Designing a nanobody against a YCII-related protein

The target is a YCII-related domain-containing protein from Cyanophyceae, possibly a single domain of it. Its site is a helical surface, where exposed leucines lie among charged side chains, together with a nearby loop.

Target sequence: MRFAIQCVLAENVNEKRLALRLNHLKYLEANKEHIYCGGPTVDENGQPEMMLILFDASDQASVEAFMRAEPYNQSGVFRQVTIREWRQVLPEVD

Starting nanobody: EVQLVESGGGLVQAGGSLRLSCAASGFTFSKYEMTWYRQAPGKEREWVAAIDKGGNTYYADSVKGRFTISRDNSKNTVYLQMNSLKPEDTAVYYCNVVYWGRSGTLKNYWGQGTQVTVSS

Backbone model:
Amino acid sequence: MRFAIQCVLAENVNEKRLALRLNHLKYLEANKEHIYCGGPTVDENGQPEMMLILFDASDQASVEAFMRAEPYNQSGVFRQVTIREWRQVLPEVD
Amino acid sequence: EVQLVESGGGLVQAGGSLRLSCAASGFTFSKYEMTWYRQAPGKEREWVAAIDKGGNTYYADSVKGRFTISRDNSKNTVYLQMNSLKPEDTAVYYCNVVYWGRSGTLKNYWGQGTQVTVSS
């Protein structure tokens, strides 16, 4: 199954985010076999607003476990995380 | 091909100053946040400073008030002015950029680093 994980950044967290960025990237790399794609929406200064991850897992509980251990989520860089099943419409898949 | 080349490191006495430069090529420099990191022997690499494409600056608590990051988009160069240096600032300093490539993959590029040594 594929899930959309939407992680809205808290206000005034850029320094906390930068301080934890290597831990965050290492965590994503350790789970890359599950990550179909990802990246943030950005503001006019290129600063992230919301992180989107398309994540492959057998069930939502596995995605919730992934996010519980995620360094930005653990530290309060994200103020809101939502997880929903995602179904690809375009491009078409077999 | 992305290249980041740091320069300006050296040996300096405590209380002294150094200015680091990072010359960048192989990507549209003005579009991206540029970041300085450092790594002391036996320690993990740690964030020092960042400057976004709008020129807003961010600093680790340990360097606030002593270090200043800046960029010159016409020269594809990011700078780190380091004042009031302490022995604890001794490290290899790295320039970094992170962006999404055309293939949709996250790219994370580092320079070779420049050594800064602060003697007491």

All structures and outcomes here are computed, not measured. Numbering is sequential along each chain, and residues belong to the binder unless marked as the target's. Each candidate is compared with the reference, the best design so far.

1. What happens if the starting design takes Lys53Gln and Tyr59Asp in CDR2, with Asn96Leu and Val98Ser in CDR3? Result: predicted binding is greatly reduced. Leu96 reaches target Leu22, but Ser98 only grazes target Arg21 and Leu25, against which valine rests. The binder shifts, losing hydrogen bonds to target Arg21 and Gln47, and these losses may outweigh the new contact.

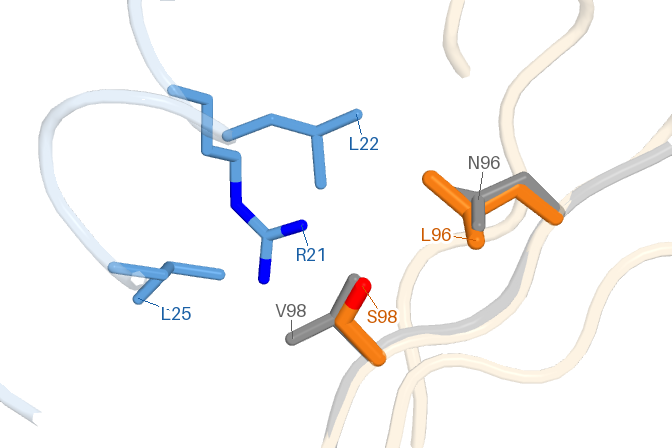
Val98Ser and Asn96Leu near target Arg21, Leu22 and Leu25, with old side chains gray, new ones orange and target residues blue. In every panel, a dashed line is a polar contact in that particular model; the text follows the consensus of the predictions, so the two can differ.

2. How do Asp52Glu, Tyr58Asp, Tyr59Phe and Leu106Tyr fare? Result: they sharply reduce predicted binding. No reliable binding geometry emerges. In the reference, Asp52 hydrogen-bonds to target Gln47 and Tyr58 covers target Glu15 and Leu18, so one plausible problem is an acid placed beside another acid and a leucine.

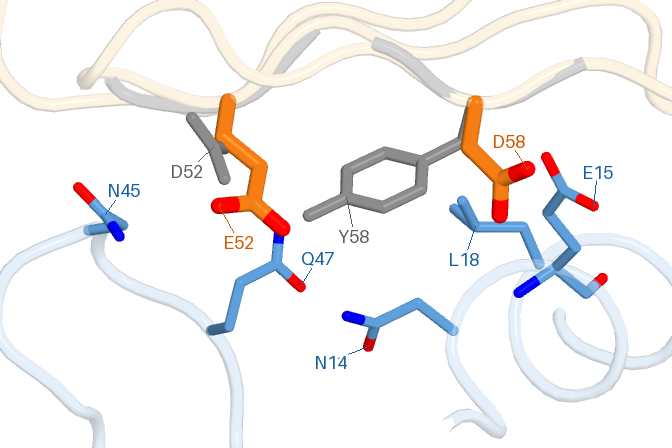
Tyr58Asp and Asp52Glu overlaid on the earlier pose, near target Glu15, Leu18 and Gln47.

3. What about Glu33Gly in CDR1 with Leu106Thr in CDR3? Result: predicted binding is greatly reduced, and the binder's placement is uncertain. Glycine cannot make Glu33's salt bridges to target Arg17 and Arg21, while threonine offers target Leu25 less nonpolar surface. Either could be responsible.

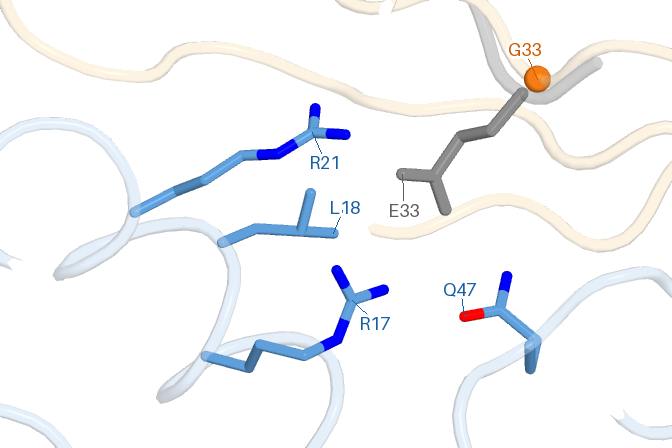
Glu33Gly overlaid on the earlier pose, near target Arg17, Arg21 and Gln47.

4. What do Lys53Arg, Gly54Lys, Val98Arg and Leu106Thr do? Result: again, predicted binding is much reduced. Without a dependable structure, we can only infer that arginine at 98 would crowd and repel target Arg21.

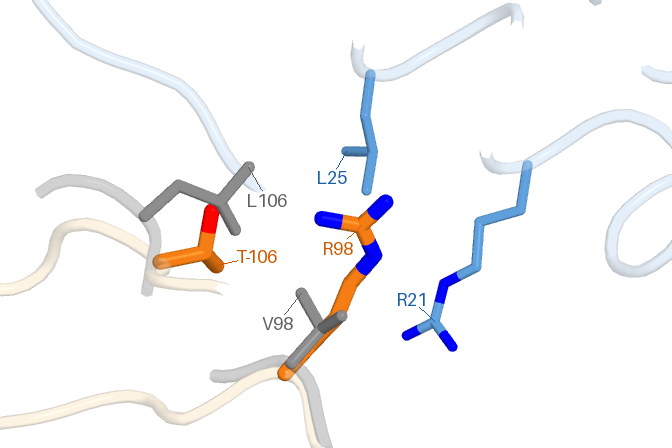
Val98Arg and Leu106Thr overlaid on the earlier pose, near target Arg21 and Leu25.

5. What follows from Gly54Asn, Asn56Ser, Tyr58Phe and Val98Ala? Result: predicted binding is improved, and this candidate becomes the reference. Phe58 still covers target Asn14, Glu15 and Leu18, while Ala98 makes a backbone hydrogen bond with target Arg21. The binder shifts, giving up Glu33's salt bridges but bringing Trp100 onto target Leu25 and Glu29. The smaller alanine may let CDR3 settle along the helix, though no mutation is tested alone.

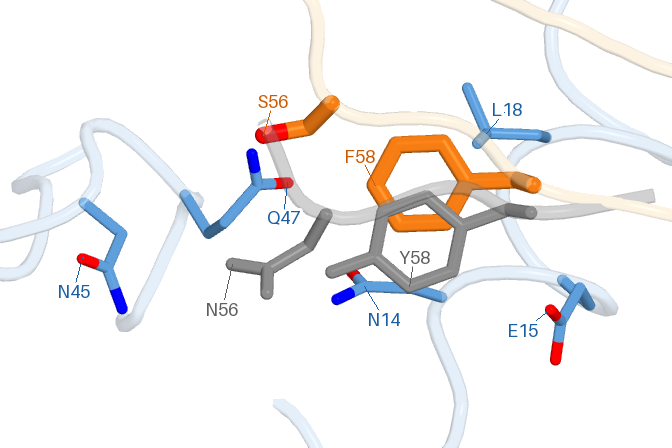
Tyr58Phe and Asn56Ser beside target Asn14, Glu15, Leu18 and Gln47.

6. How does this reference respond to Phe58Leu, Asn96Ser, Ser103Lys and Gly104Tyr? Result: predicted binding is greatly reduced, with no trustworthy pose. Of the replaced residues, only Phe58 makes substantial contact, so losing its ring is a suspect. Added bulk and charge near target Lys32 could also matter.

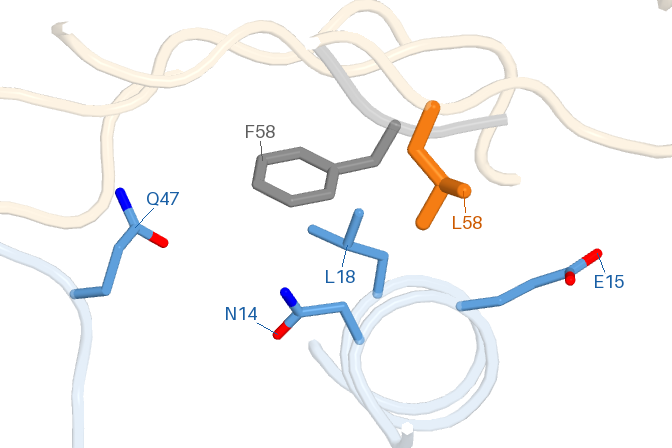
Phe58Leu beside target Asn14, Glu15 and Leu18.

7. What if CDR3 takes Trp100Lys and Asn108Val? Result: the pair reduces predicted binding. Trp100 lies against target Leu25, Leu28 and Glu29, whereas lysine finds no lasting partner. Val108 meets target Leu22, apparently too little to compensate for uncovering that largely nonpolar patch.

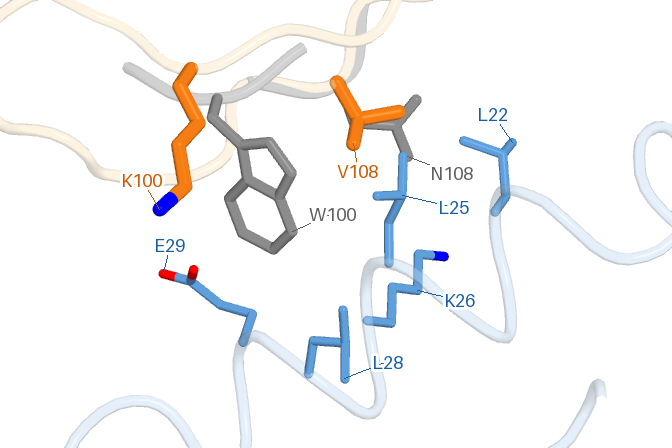
Trp100Lys and Asn108Val beside target Leu22, Leu25, Leu28 and Glu29.

8. Where do Ala98Pro, Gly104Pro, Leu106Gly and Asn108Asp lead? Result: predicted binding is essentially unchanged, so the reference stays. Gly106 loses leucine's hold on target Leu25, Lys26 and Glu29. In the shifted complex, however, Pro98 rests on target Arg21 and Asp108 forms a salt bridge with it. Gains and losses seem to cancel.

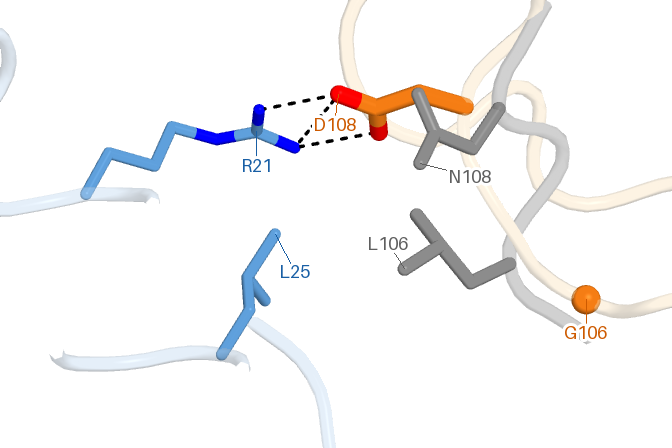
Leu106Gly and Asn108Asp near target Arg21 and Leu25, with the old binder overlaid on the new pose.

9. What would you expect from Ala98Asp and Thr105Glu? Result: predicted binding is greatly reduced. Asp98 does form a salt bridge with target Arg21, but the binder moves and Trp100 leaves target Leu25, Leu28 and Glu29. Glu105 has no stable contact. A new charge pair probably cannot repay that lost packing.

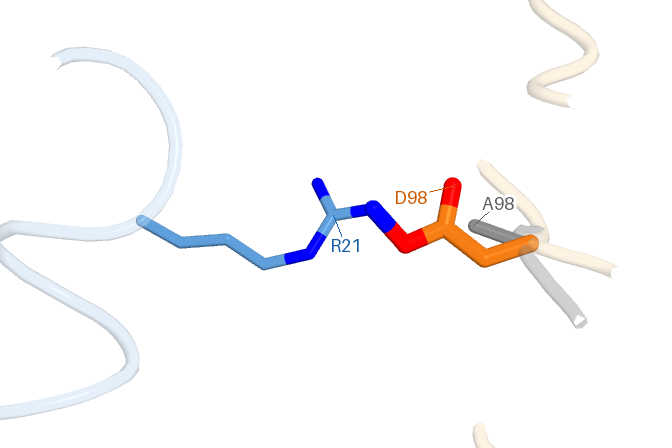
Ala98Asp near target Arg21, with the old binder overlaid on the new pose.

10. And from Trp100Leu with Asn108Glu? Result: predicted binding is improved, and both mutations carry forward. Leu100 keeps contact with target Leu25 and Leu28, while Glu108, like asparagine, only brushes target Leu22 and Lys26. Hydrogen bonds appear from Ser56 to target Gln47 and from Thr105 to target Lys32. Leucine may fit the patch more neatly, but its contribution cannot be separated from glutamate's.

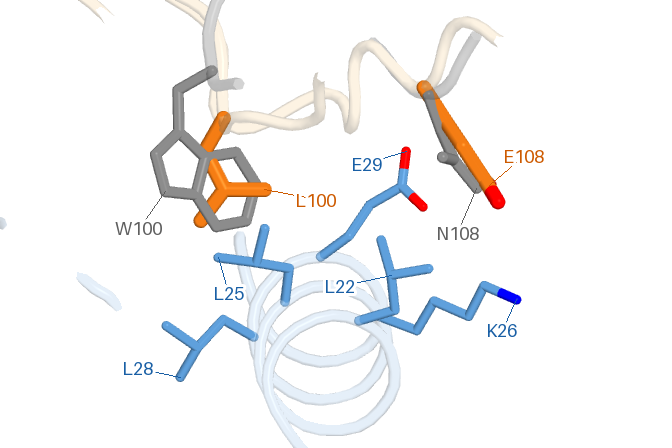
Trp100Leu and Asn108Glu beside target Leu22, Leu25, Lys26 and Leu28.

11. What is the effect of Asn54His and Tyr59Phe? Result: predicted binding is about unchanged, and neither is kept. Position 54 still skims target Asn45 and Gly46. Phe59 makes a backbone hydrogen bond with target Glu15, which needs no tyrosine hydroxyl and brings no evident advantage.

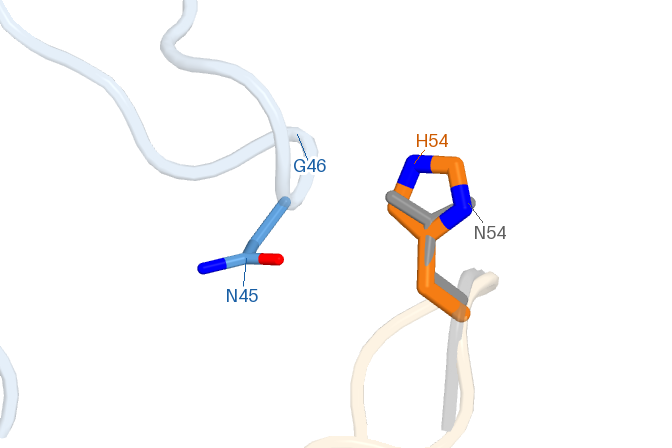
Asn54His beside target Asn45 and Gly46.

12. How about Glu33Asp, Asn54Gln, Ser56Asp and Tyr59Phe? Result: they leave predicted binding roughly unchanged, and the reference stands. In this reference, Glu33 again has a salt bridge to target Arg21, which the shorter aspartate scarcely reaches. Asp56 preserves the hydrogen bond to target Gln47. The bridge appears dispensable here, or its loss is offset.

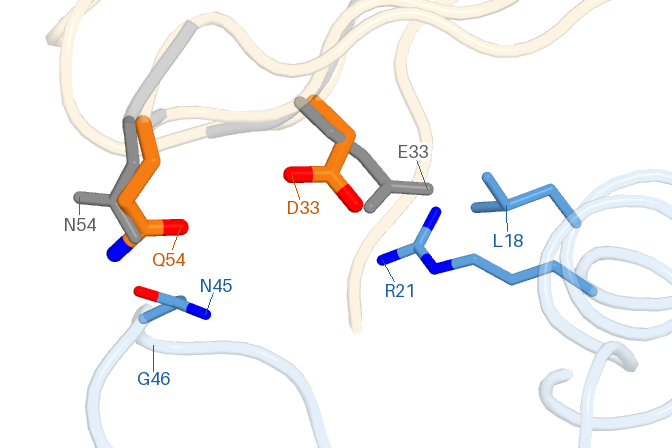
Glu33Asp and Asn54Gln beside target Leu18, Arg21, Asn45 and Gly46.

13. What comes of Ala50Tyr and Leu106Asp? Result: predicted binding is reduced. Tyr50 in CDR2 gains contact with target Leu18, but framework Lys64 loses its salt bridge to target Glu15. Asp106 retains the backbone hydrogen bond to target Glu29 while bringing a negative charge close to it, which is probably unfavorable.

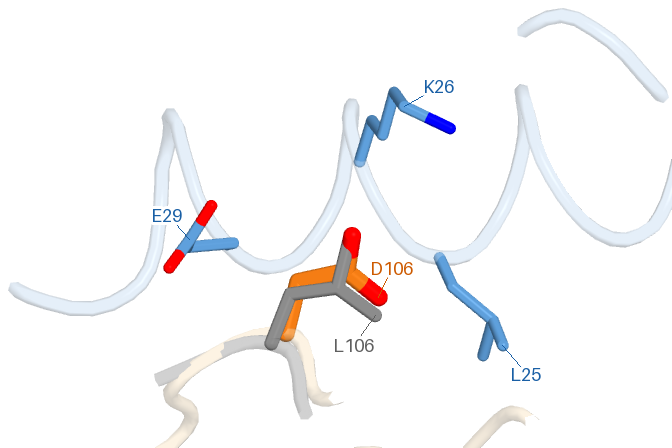
Leu106Asp beside target Leu25, Lys26 and Glu29.

14. How does a candidate with Ala50Gly, Gly104Leu, Thr105Ser and Leu106Phe compare? Result: its predicted binding is greatly reduced. Leu104 reaches target Lys32 and Ile35, and Phe106 adds target Leu22. Meanwhile, Thr105's hydrogen bond to target Lys32 disappears and framework Asp61 nears the like-charged target Glu15. These contacts do not fully explain so large a drop.

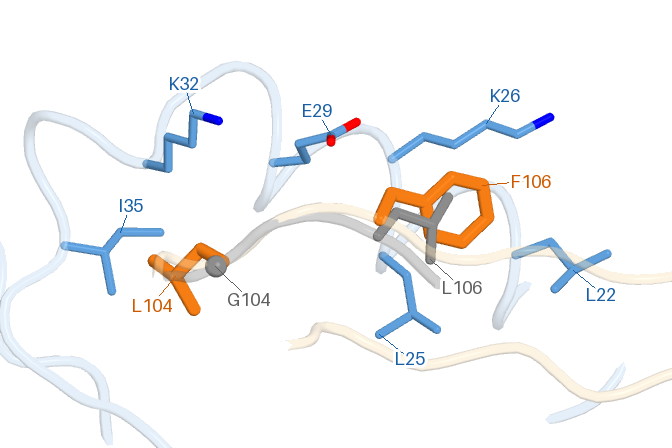
Leu106Phe and Gly104Leu beside target Leu22, Leu25, Glu29, Lys32 and Ile35.

15. What happens with Glu33Gln, Ser56Tyr, Phe58Gln and Leu106Val? Result: together they reduce predicted binding. Val106 keeps leucine's partners, and Gln58 hydrogen-bonds to target Asn14 but leaves target Glu15. Tyr56 leans on target Gln47 without serine's hydrogen bond, and the salt bridges to target Arg21 and Glu15 vanish. Several losses may add up.

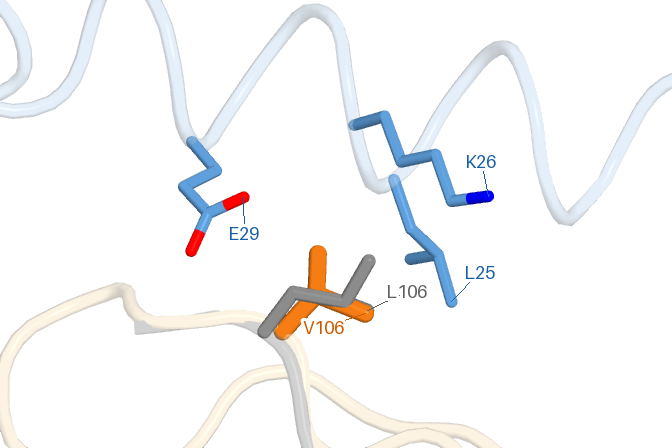
Leu106Val beside target Leu25, Lys26 and Glu29.

16. What do Ala98Val and Glu108Gln bring? Result: predicted binding is reduced. Val98 keeps the backbone bond to target Arg21 and touches target Leu25. Both new side chains settle against target Leu22, while framework Trp110 loses it, so they may be displacing a more useful contact.

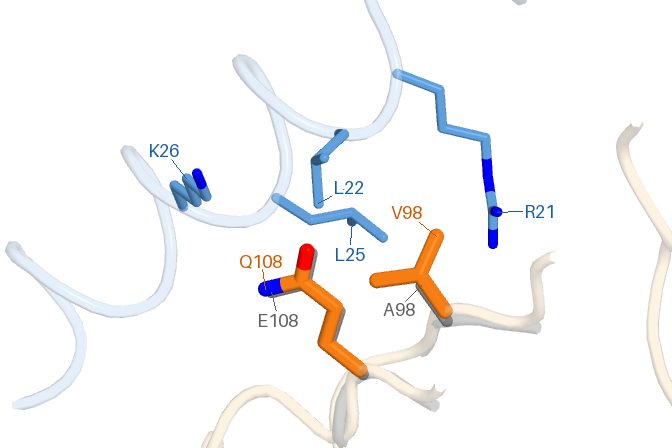
Ala98Val and Glu108Gln beside target Arg21, Leu22, Leu25 and Lys26.

The best design overall is candidate 10, with predicted binding greatly improved over the start. It carries Gly54Asn, Asn56Ser, Tyr58Phe, Val98Ala, Trp100Leu and Asn108Glu.

Final sequence: EVQLVESGGGLVQAGGSLRLSCAASGFTFSKYEMTWYRQAPGKEREWVAAIDKNGSTFYADSVKGRFTISRDNSKNTVYLQMNSLKPEDTAVYYCNVAYLGRSGTLKEYWGQGTQVTVSS

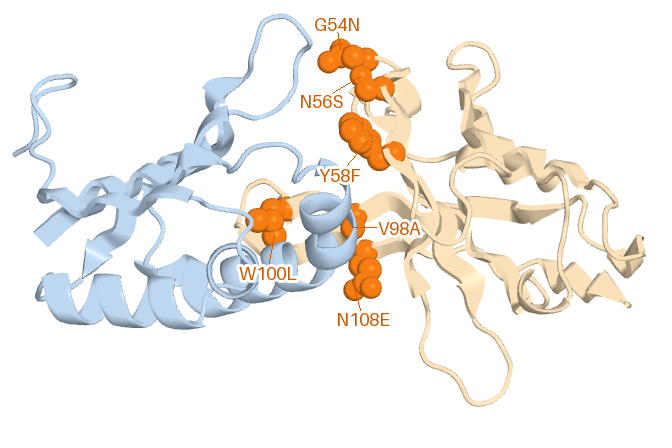
The final complex, with the target pale blue, the binder pale orange and side chains that differ from the start as orange spheres.

So what does this target want? The predictions favor nonpolar cover for its exposed leucines: Phe58 and framework Trp47 on target Leu18, framework Tyr37 and Trp110 on target Leu22, Leu100 on target Leu25 and Leu28, and Leu106 on target Leu25. They also favor a compact residue at 98, where alanine makes a backbone hydrogen bond with target Arg21.

Polar partners surround this core. Asp52 and Ser56 hydrogen-bond to target Gln47, Thr105 does so to target Lys32, and Lys64 pairs with target Glu15. Glu33 pairs with target Arg21, although aspartate seems tolerated, as do histidine or glutamine at 54 and phenylalanine at 59.

Because the mutations come in groups, the warnings are inferences. The predictions disfavor candidates that remove the ring at 58, put charge at 98, 100 or 106, or add a large side chain at 104. An extra contact or salt bridge is no guarantee of better predicted binding, especially when it comes at the cost of packing along the helix.